# Reading a nanobody's interface with a Flavobacteriaceae lipoprotein

The starting design is a nanobody (VHH) set against the strands and loops of a Flavobacteriaceae lipoprotein.

Target sequence: MNYIKIFAISILLFSCSENKNTTTDLEKIGLTGQVKSLKFEHTKNEKEDENSFYIDNEFYFNENGMISEQNQYSSEGLLHFHSFNYDEKNLLISKTYFNGSREFVSKSKIENVLNKKRKLIMQSEYRALGNSLTDSINLKYSVFPYQITEFLYDSNWNLIKFNVYDRFSSNIKDVTELNNGKIVKNSIVVIEDGEIFSESIYDCVKYDSKKNCIRYKATGIDSTESFINARIEYYK

Starting nanobody: QVQLQESGGGLVQAGGSLRLSCVASGRLSSDTIMVWFRQAPGKERKFVAAILGSDPGYAESVKGRFTISRDNAKNTVHLQMNSLKPEDTAVYYCHSYDRNSGFTYWGKGTQVTVSS

Numbering is sequential along each chain, with no antibody scheme. All structures and binding outcomes here come from computation, and none has been measured.

In the binder's CDR3, Tyr97 lies against target Asp166, Arg99 pairs with target Asp174, and Phe103 rests on target His80, Tyr97 and Val105. CDR1 reaches target Gln72 and Glu76, while CDR2 covers target Ile188 and Phe197. The framework also takes part, with Phe47 against target Ile172. Each mutant is compared with the parent, the best design up to that point.

## CDR2 and CDR3

Problem: How does the design respond to P56E+Y97A+F103Y?

Solution: The combination is predicted to be strongly deleterious. Binder Tyr97 had hydrogen-bonded to target Gln147, Phe103 had packed around target His80, and Pro56 had grazed target Phe197. The mutant cannot be placed reliably, and the three effects cannot be separated.

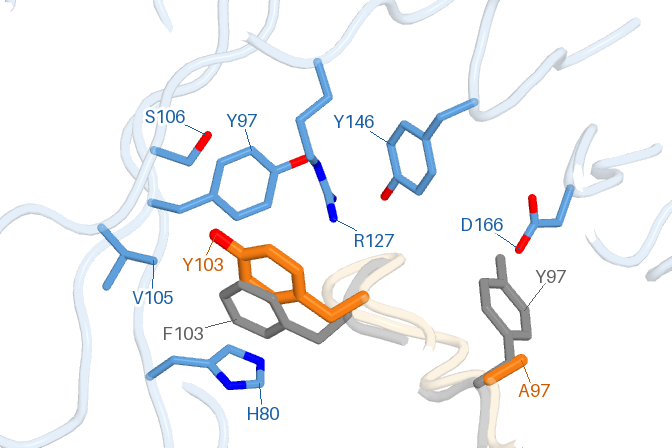
F103Y and Y97A near target His80, Tyr97 and Asp166, with old side chains gray, new ones orange and target residues blue. Dashes in these pictures mark polar contacts in a single prediction; only those that persist from model to model count as bonds in the text.

Problem: What happens with L52I, which moves a branch closer to the backbone?

Solution: The mutant is a far poorer predicted binder. Binder Leu52 packs against target Ile188, but the isoleucine version has no dependable binding geometry. The contacts do not explain so large an effect.

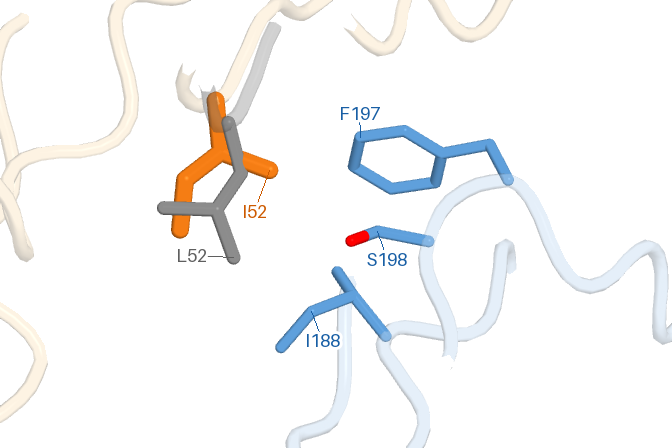
L52I beside target Ile188, Phe197 and Ser198.

Problem: How does the bulkier T104W compare?

Solution: It is inferior by the score. Binder Thr104 only brushes target Phe168, whereas tryptophan lies against target Asp166. Binder Ser101 gains backbone hydrogen bonds, but Arg27 stops packing on target Glu76. A large hydrophobic ring may be a poor neighbor for a carboxylate.

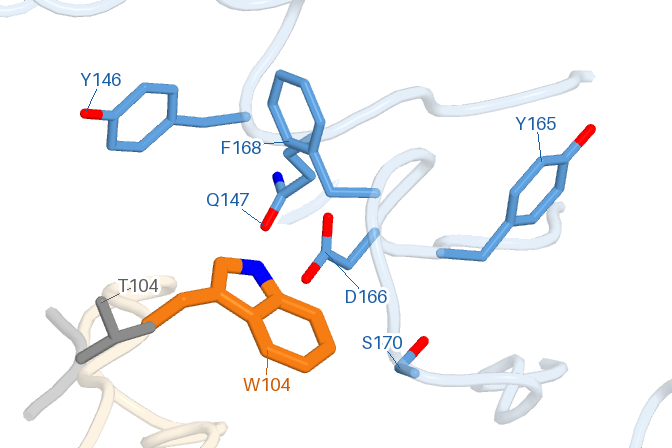
T104W near target Tyr146, Asp166 and Phe168.

## CDR1 and CDR3

Problem: What follows when R27G removes a side chain?

Solution: The mutation is predicted to be neutral. The binder gives up a salt bridge to target Glu76, a hydrogen bond to Ser74 and packing on Leu79, while its Asp31 gains a hydrogen bond to target Asn57. The arginine's contacts appear dispensable.

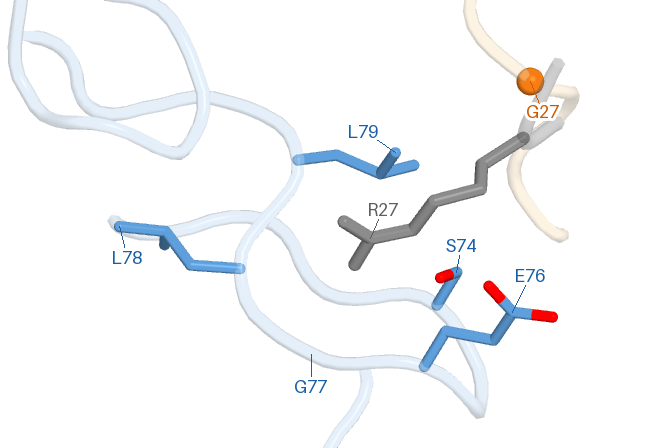
R27G by target Ser74, Glu76 and Leu79.

Problem: How does Y97K+N100S fare?

Solution: This mutant is expected to be a stronger binder and becomes the parent. Binder Lys97 lacks the tyrosine's hydrogen bond to target Gln147 but still packs on Asp166, bringing a positive charge near an acid. Binder Ser100 keeps the asparagine's packing on target Gln72 and adds a hydrogen bond to it. Either change could account for the gain, which comes despite the loss of binder Arg27's salt bridge.

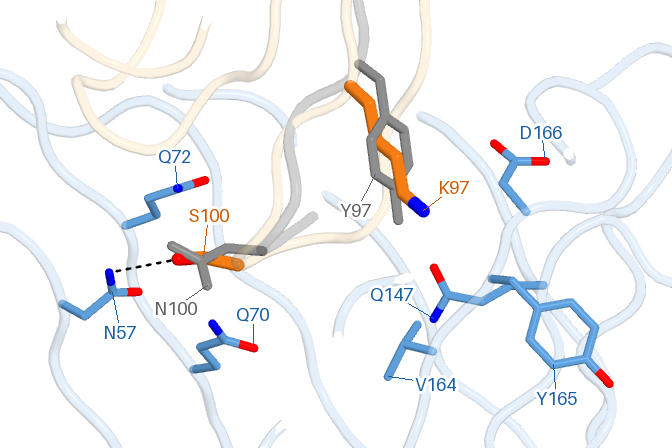
N100S and Y97K with target Gln70, Gln72, Gln147 and Asp166.

Problem: What does L28F+R99Y+F103L do to this parent?

Solution: It is computed to be highly unfavorable. In the parent, binder Arg99 bonds to target Asp174 and Asn186, Phe103 packs against target Tyr97 and its neighbors, and Leu28 skims target Leu79. No trustworthy complex emerges for the mutant, and this result cannot single out a cause.

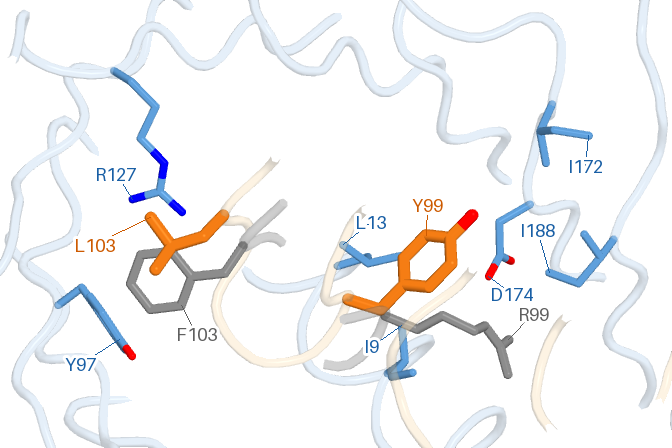
R99Y and F103L near target Tyr97, Arg127, Asp174 and Ile188.

## Around target Asp174 and Ser198

Problem: What comes of adding a ring with G53Y?

Solution: The mutation is predicted to be beneficial and is carried forward. Binder Gly53 has no lasting contact, and tyrosine only brushes target Ser198. Farther away, binder Thr104 gains a hydrogen bond to target Tyr146. With so little direct contact, the benefit may come from a change in how the loops sit.

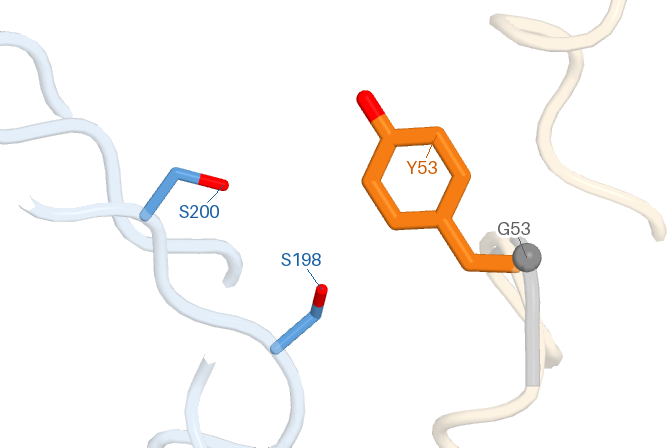
G53Y beside target Ser198 and Ser200.

Problem: What is the effect of R99Y alone?

Solution: The mutant is expected to be a much weaker binder. Binder Arg99 supplies a salt bridge to target Asp174 and a hydrogen bond to Asn186, and with uncharged tyrosine the complex can no longer be modelled with confidence. This suggests that the arginine is an anchor, and its loss could suffice to explain L28F+R99Y+F103L.

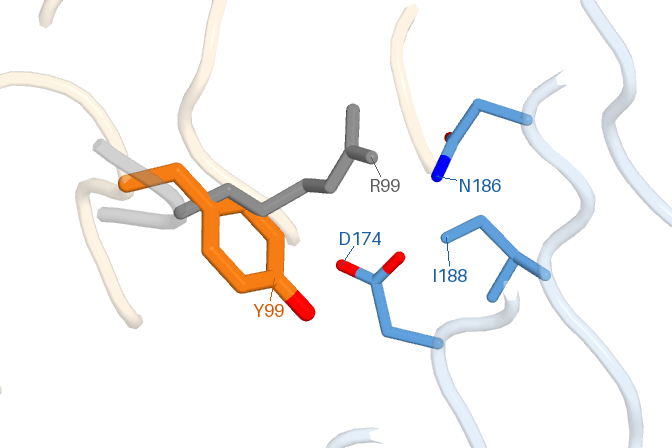
R99Y laid onto the parent's pose, with target Asp174, Asn186 and Ile188.

## Around target Asp166

Problem: Where does A50V+K97S+F103I stand?

Solution: It is far inferior by the score. In the current parent, binder Lys97 forms a salt bridge with target Asp166 and a hydrogen bond with Gln147, and the short serine makes neither. Binder Ile103 loses the phenylalanine's contact with target His82, while Val50 adds target Ile172 to the existing Phe197 contact. The lost charge pair is a plausible cause, though it is not isolated.

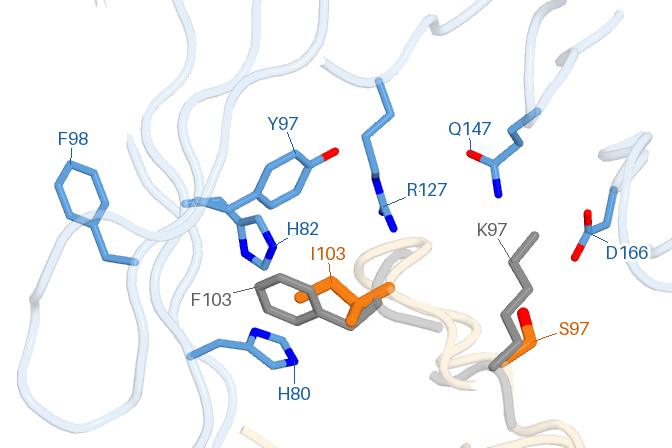
F103I and K97S near target His80, His82, Gln147 and Asp166.

Problem: How does L52I+T104S compare with the parent?

Solution: The pair is computed to make little difference. Binder Ile52 touches target Ile188 and Ser198 more lightly than leucine does, and Ser104 loses threonine's hydrogen bond to target Tyr146. That bond seems inessential, and the effect of L52I apparently depends on the surrounding sequence.

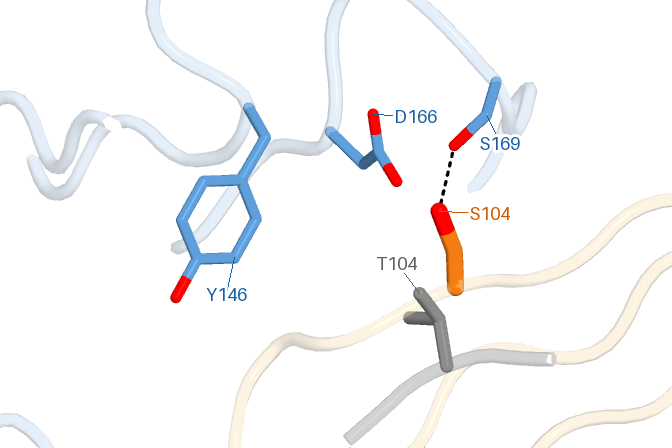
T104S near target Tyr146, Asp166 and Ser169.

Problem: What about exchanging one base for another with K97R?

Solution: The predicted effect is neutral. Like lysine, binder Arg97 forms the salt bridge to target Asp166 and the hydrogen bond to Gln147. Either long, positive side chain seems to suit this site.

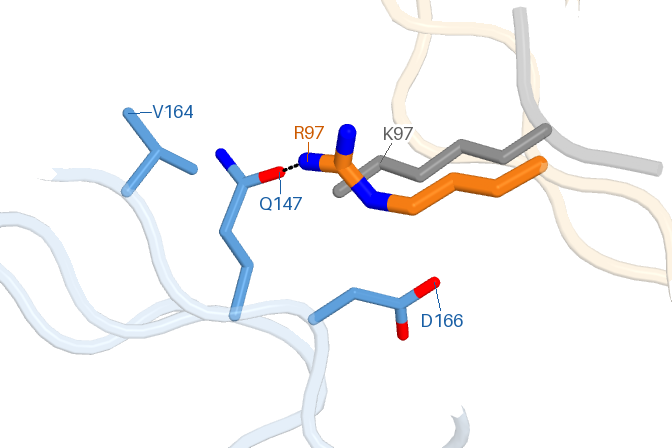
K97R with target Gln147, Val164 and Asp166.

## Across the CDRs and their edges

Problem: How does the interface take I33E+P56V+S101Y?

Solution: The result is a much poorer predicted binder. In the parent, binder Ser101 hydrogen-bonds to target His80, while Ile33 and Pro56 lightly touch target Ile188 and Phe197. The mutant has no reliable placement, so crowding by tyrosine or an acid near hydrophobic Ile188 remain guesses.

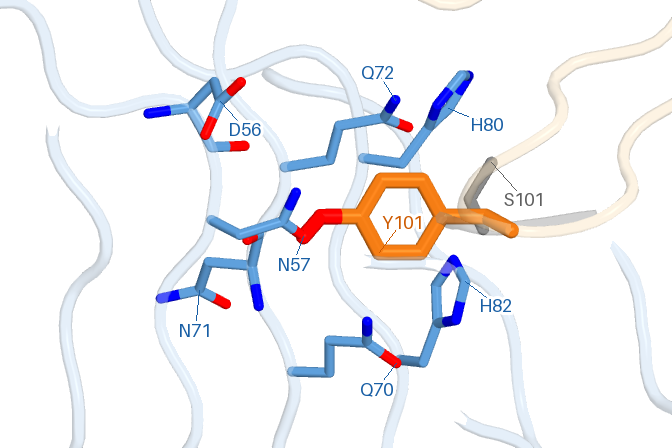
S101Y among target Gln70, Gln72, His80 and His82.

Problem: What changes with R27H?

Solution: The mutant is level with the parent by the score. Binder Arg27's hydrogen bonds to the backbone of target Glu76 and Leu78 disappear, and histidine keeps only the packing on Glu76. Binder His95 gains a hydrogen bond to target Ser169. As with glycine, position 27 looks tolerant.

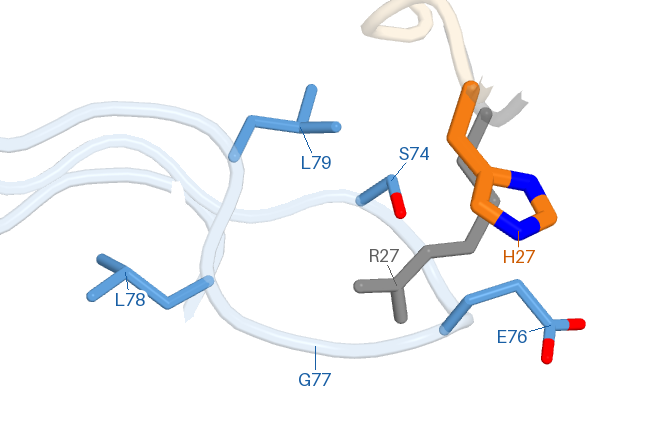
R27H by target Glu76, Leu78 and Leu79.

Problem: What is the net effect of V35A+L52R+G102L?

Solution: Together they are predicted to be neutral. Binder Arg52 keeps leucine's packing and hydrogen-bonds to target Asn186. Binder Leu102 packs on target Tyr97, Glu125 and Gln147, which glycine did not, and Ala35 loses valine's faint touch on target Ser169. Lost contacts from binder Ser101 and Thr104 may offset the gains.

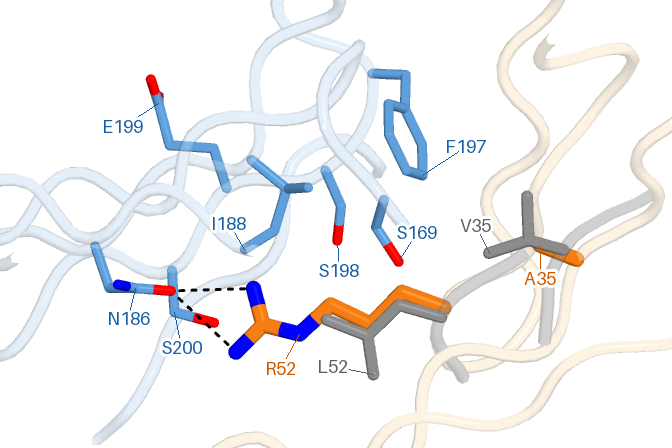
L52R and V35A near target Ser169, Asn186, Ile188 and Ser198.

Problem: How does the more flexible P56M behave?

Solution: Binding is expected to stay about the same. Methionine, like proline, only grazes target Phe197. Elsewhere the binder gains packing near the target's N terminus and loses it at target Phe168. Proline's rigidity does not seem to be required.

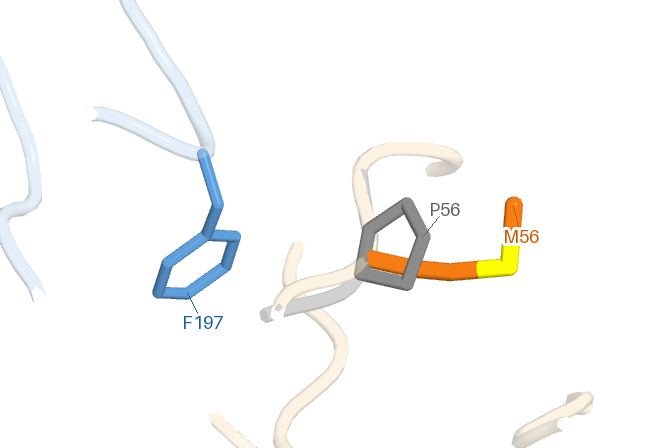
P56M next to target Phe197.

Problem: What results from L52I+P56A+H95S?

Solution: The combination is computed to be favorable and becomes the parent. Binder Ile52 loses leucine's packing on target Ile188, Ala56 still grazes target Phe197, and Ser95 gives up histidine's contact with target Phe168. Elsewhere, binder Ser29, Tyr53 and Ser101 gain packing on target Gln72, Lys5 and Tyr97, respectively, while binder Lys97 and Asp98 each lose a hydrogen bond. Binder Asp55 is no longer close to the like-charged target Asp222. The gain may reflect this wider resettling, and no single mutation can be credited.

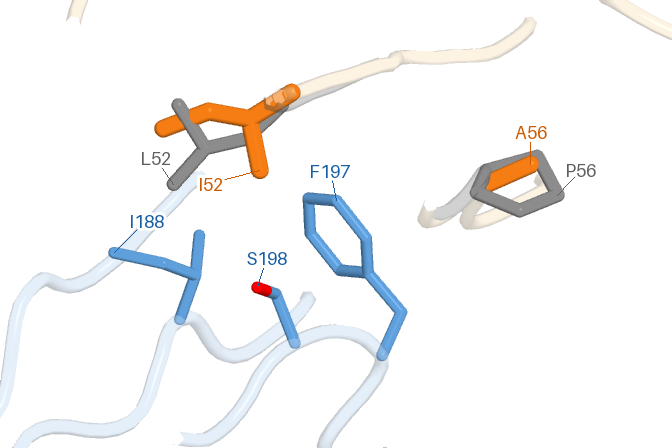
L52I and P56A beside target Ile188, Phe197 and Ser198.

## What the target wants

The best design carries L52I+G53Y+P56A+H95S+Y97K+N100S. It is a far better predicted binder than the start, with a confidently modelled interface.

Final nanobody: QVQLQESGGGLVQAGGSLRLSCVASGRLSSDTIMVWFRQAPGKERKFVAAIIYSDAGYAESVKGRFTISRDNAKNTVHLQMNSLKPEDTAVYYCSSKDRSSGFTYWGKGTQVTVSS

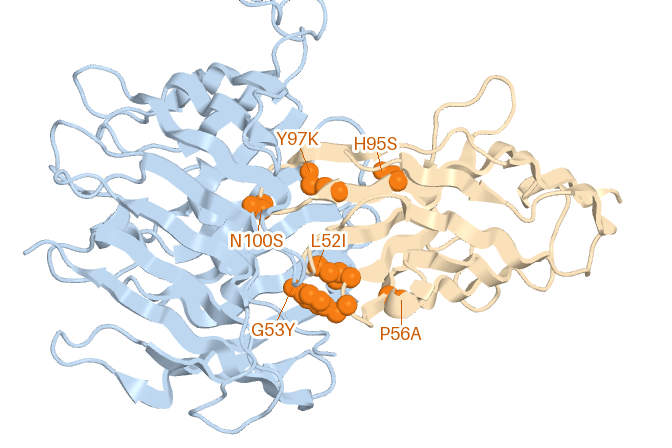
The final complex, with the target pale blue, the binder pale orange and the side chains that differ from the start as orange spheres.

The predictions favor positive charges facing the target's acids: binder Arg99 at Asp174, and lysine or arginine at binder position 97 beside Asp166. Framework Lys63 likewise pairs with target Asp193 and Glu195, though it is never varied. Small polar residues at binder positions 100 and 101 appear to suit target Gln70, Gln72 and His80.

Binder Phe47 and Ala50 supply hydrophobic packing on target Ile172 and Phe197, and Tyr53 is favored over glycine, ending up against target Tyr3 and Lys5. Binder Phe103, on target Tyr97 and Arg127, is prudent to keep, although its replacements all come with other mutations. Binder position 27 is permissive, position 56 accepts methionine or alanine, and position 52 depends on context.

The predictions argue against tyrosine at binder position 99 and tryptophan at 104 and, less certainly, against a short, uncharged residue at 97.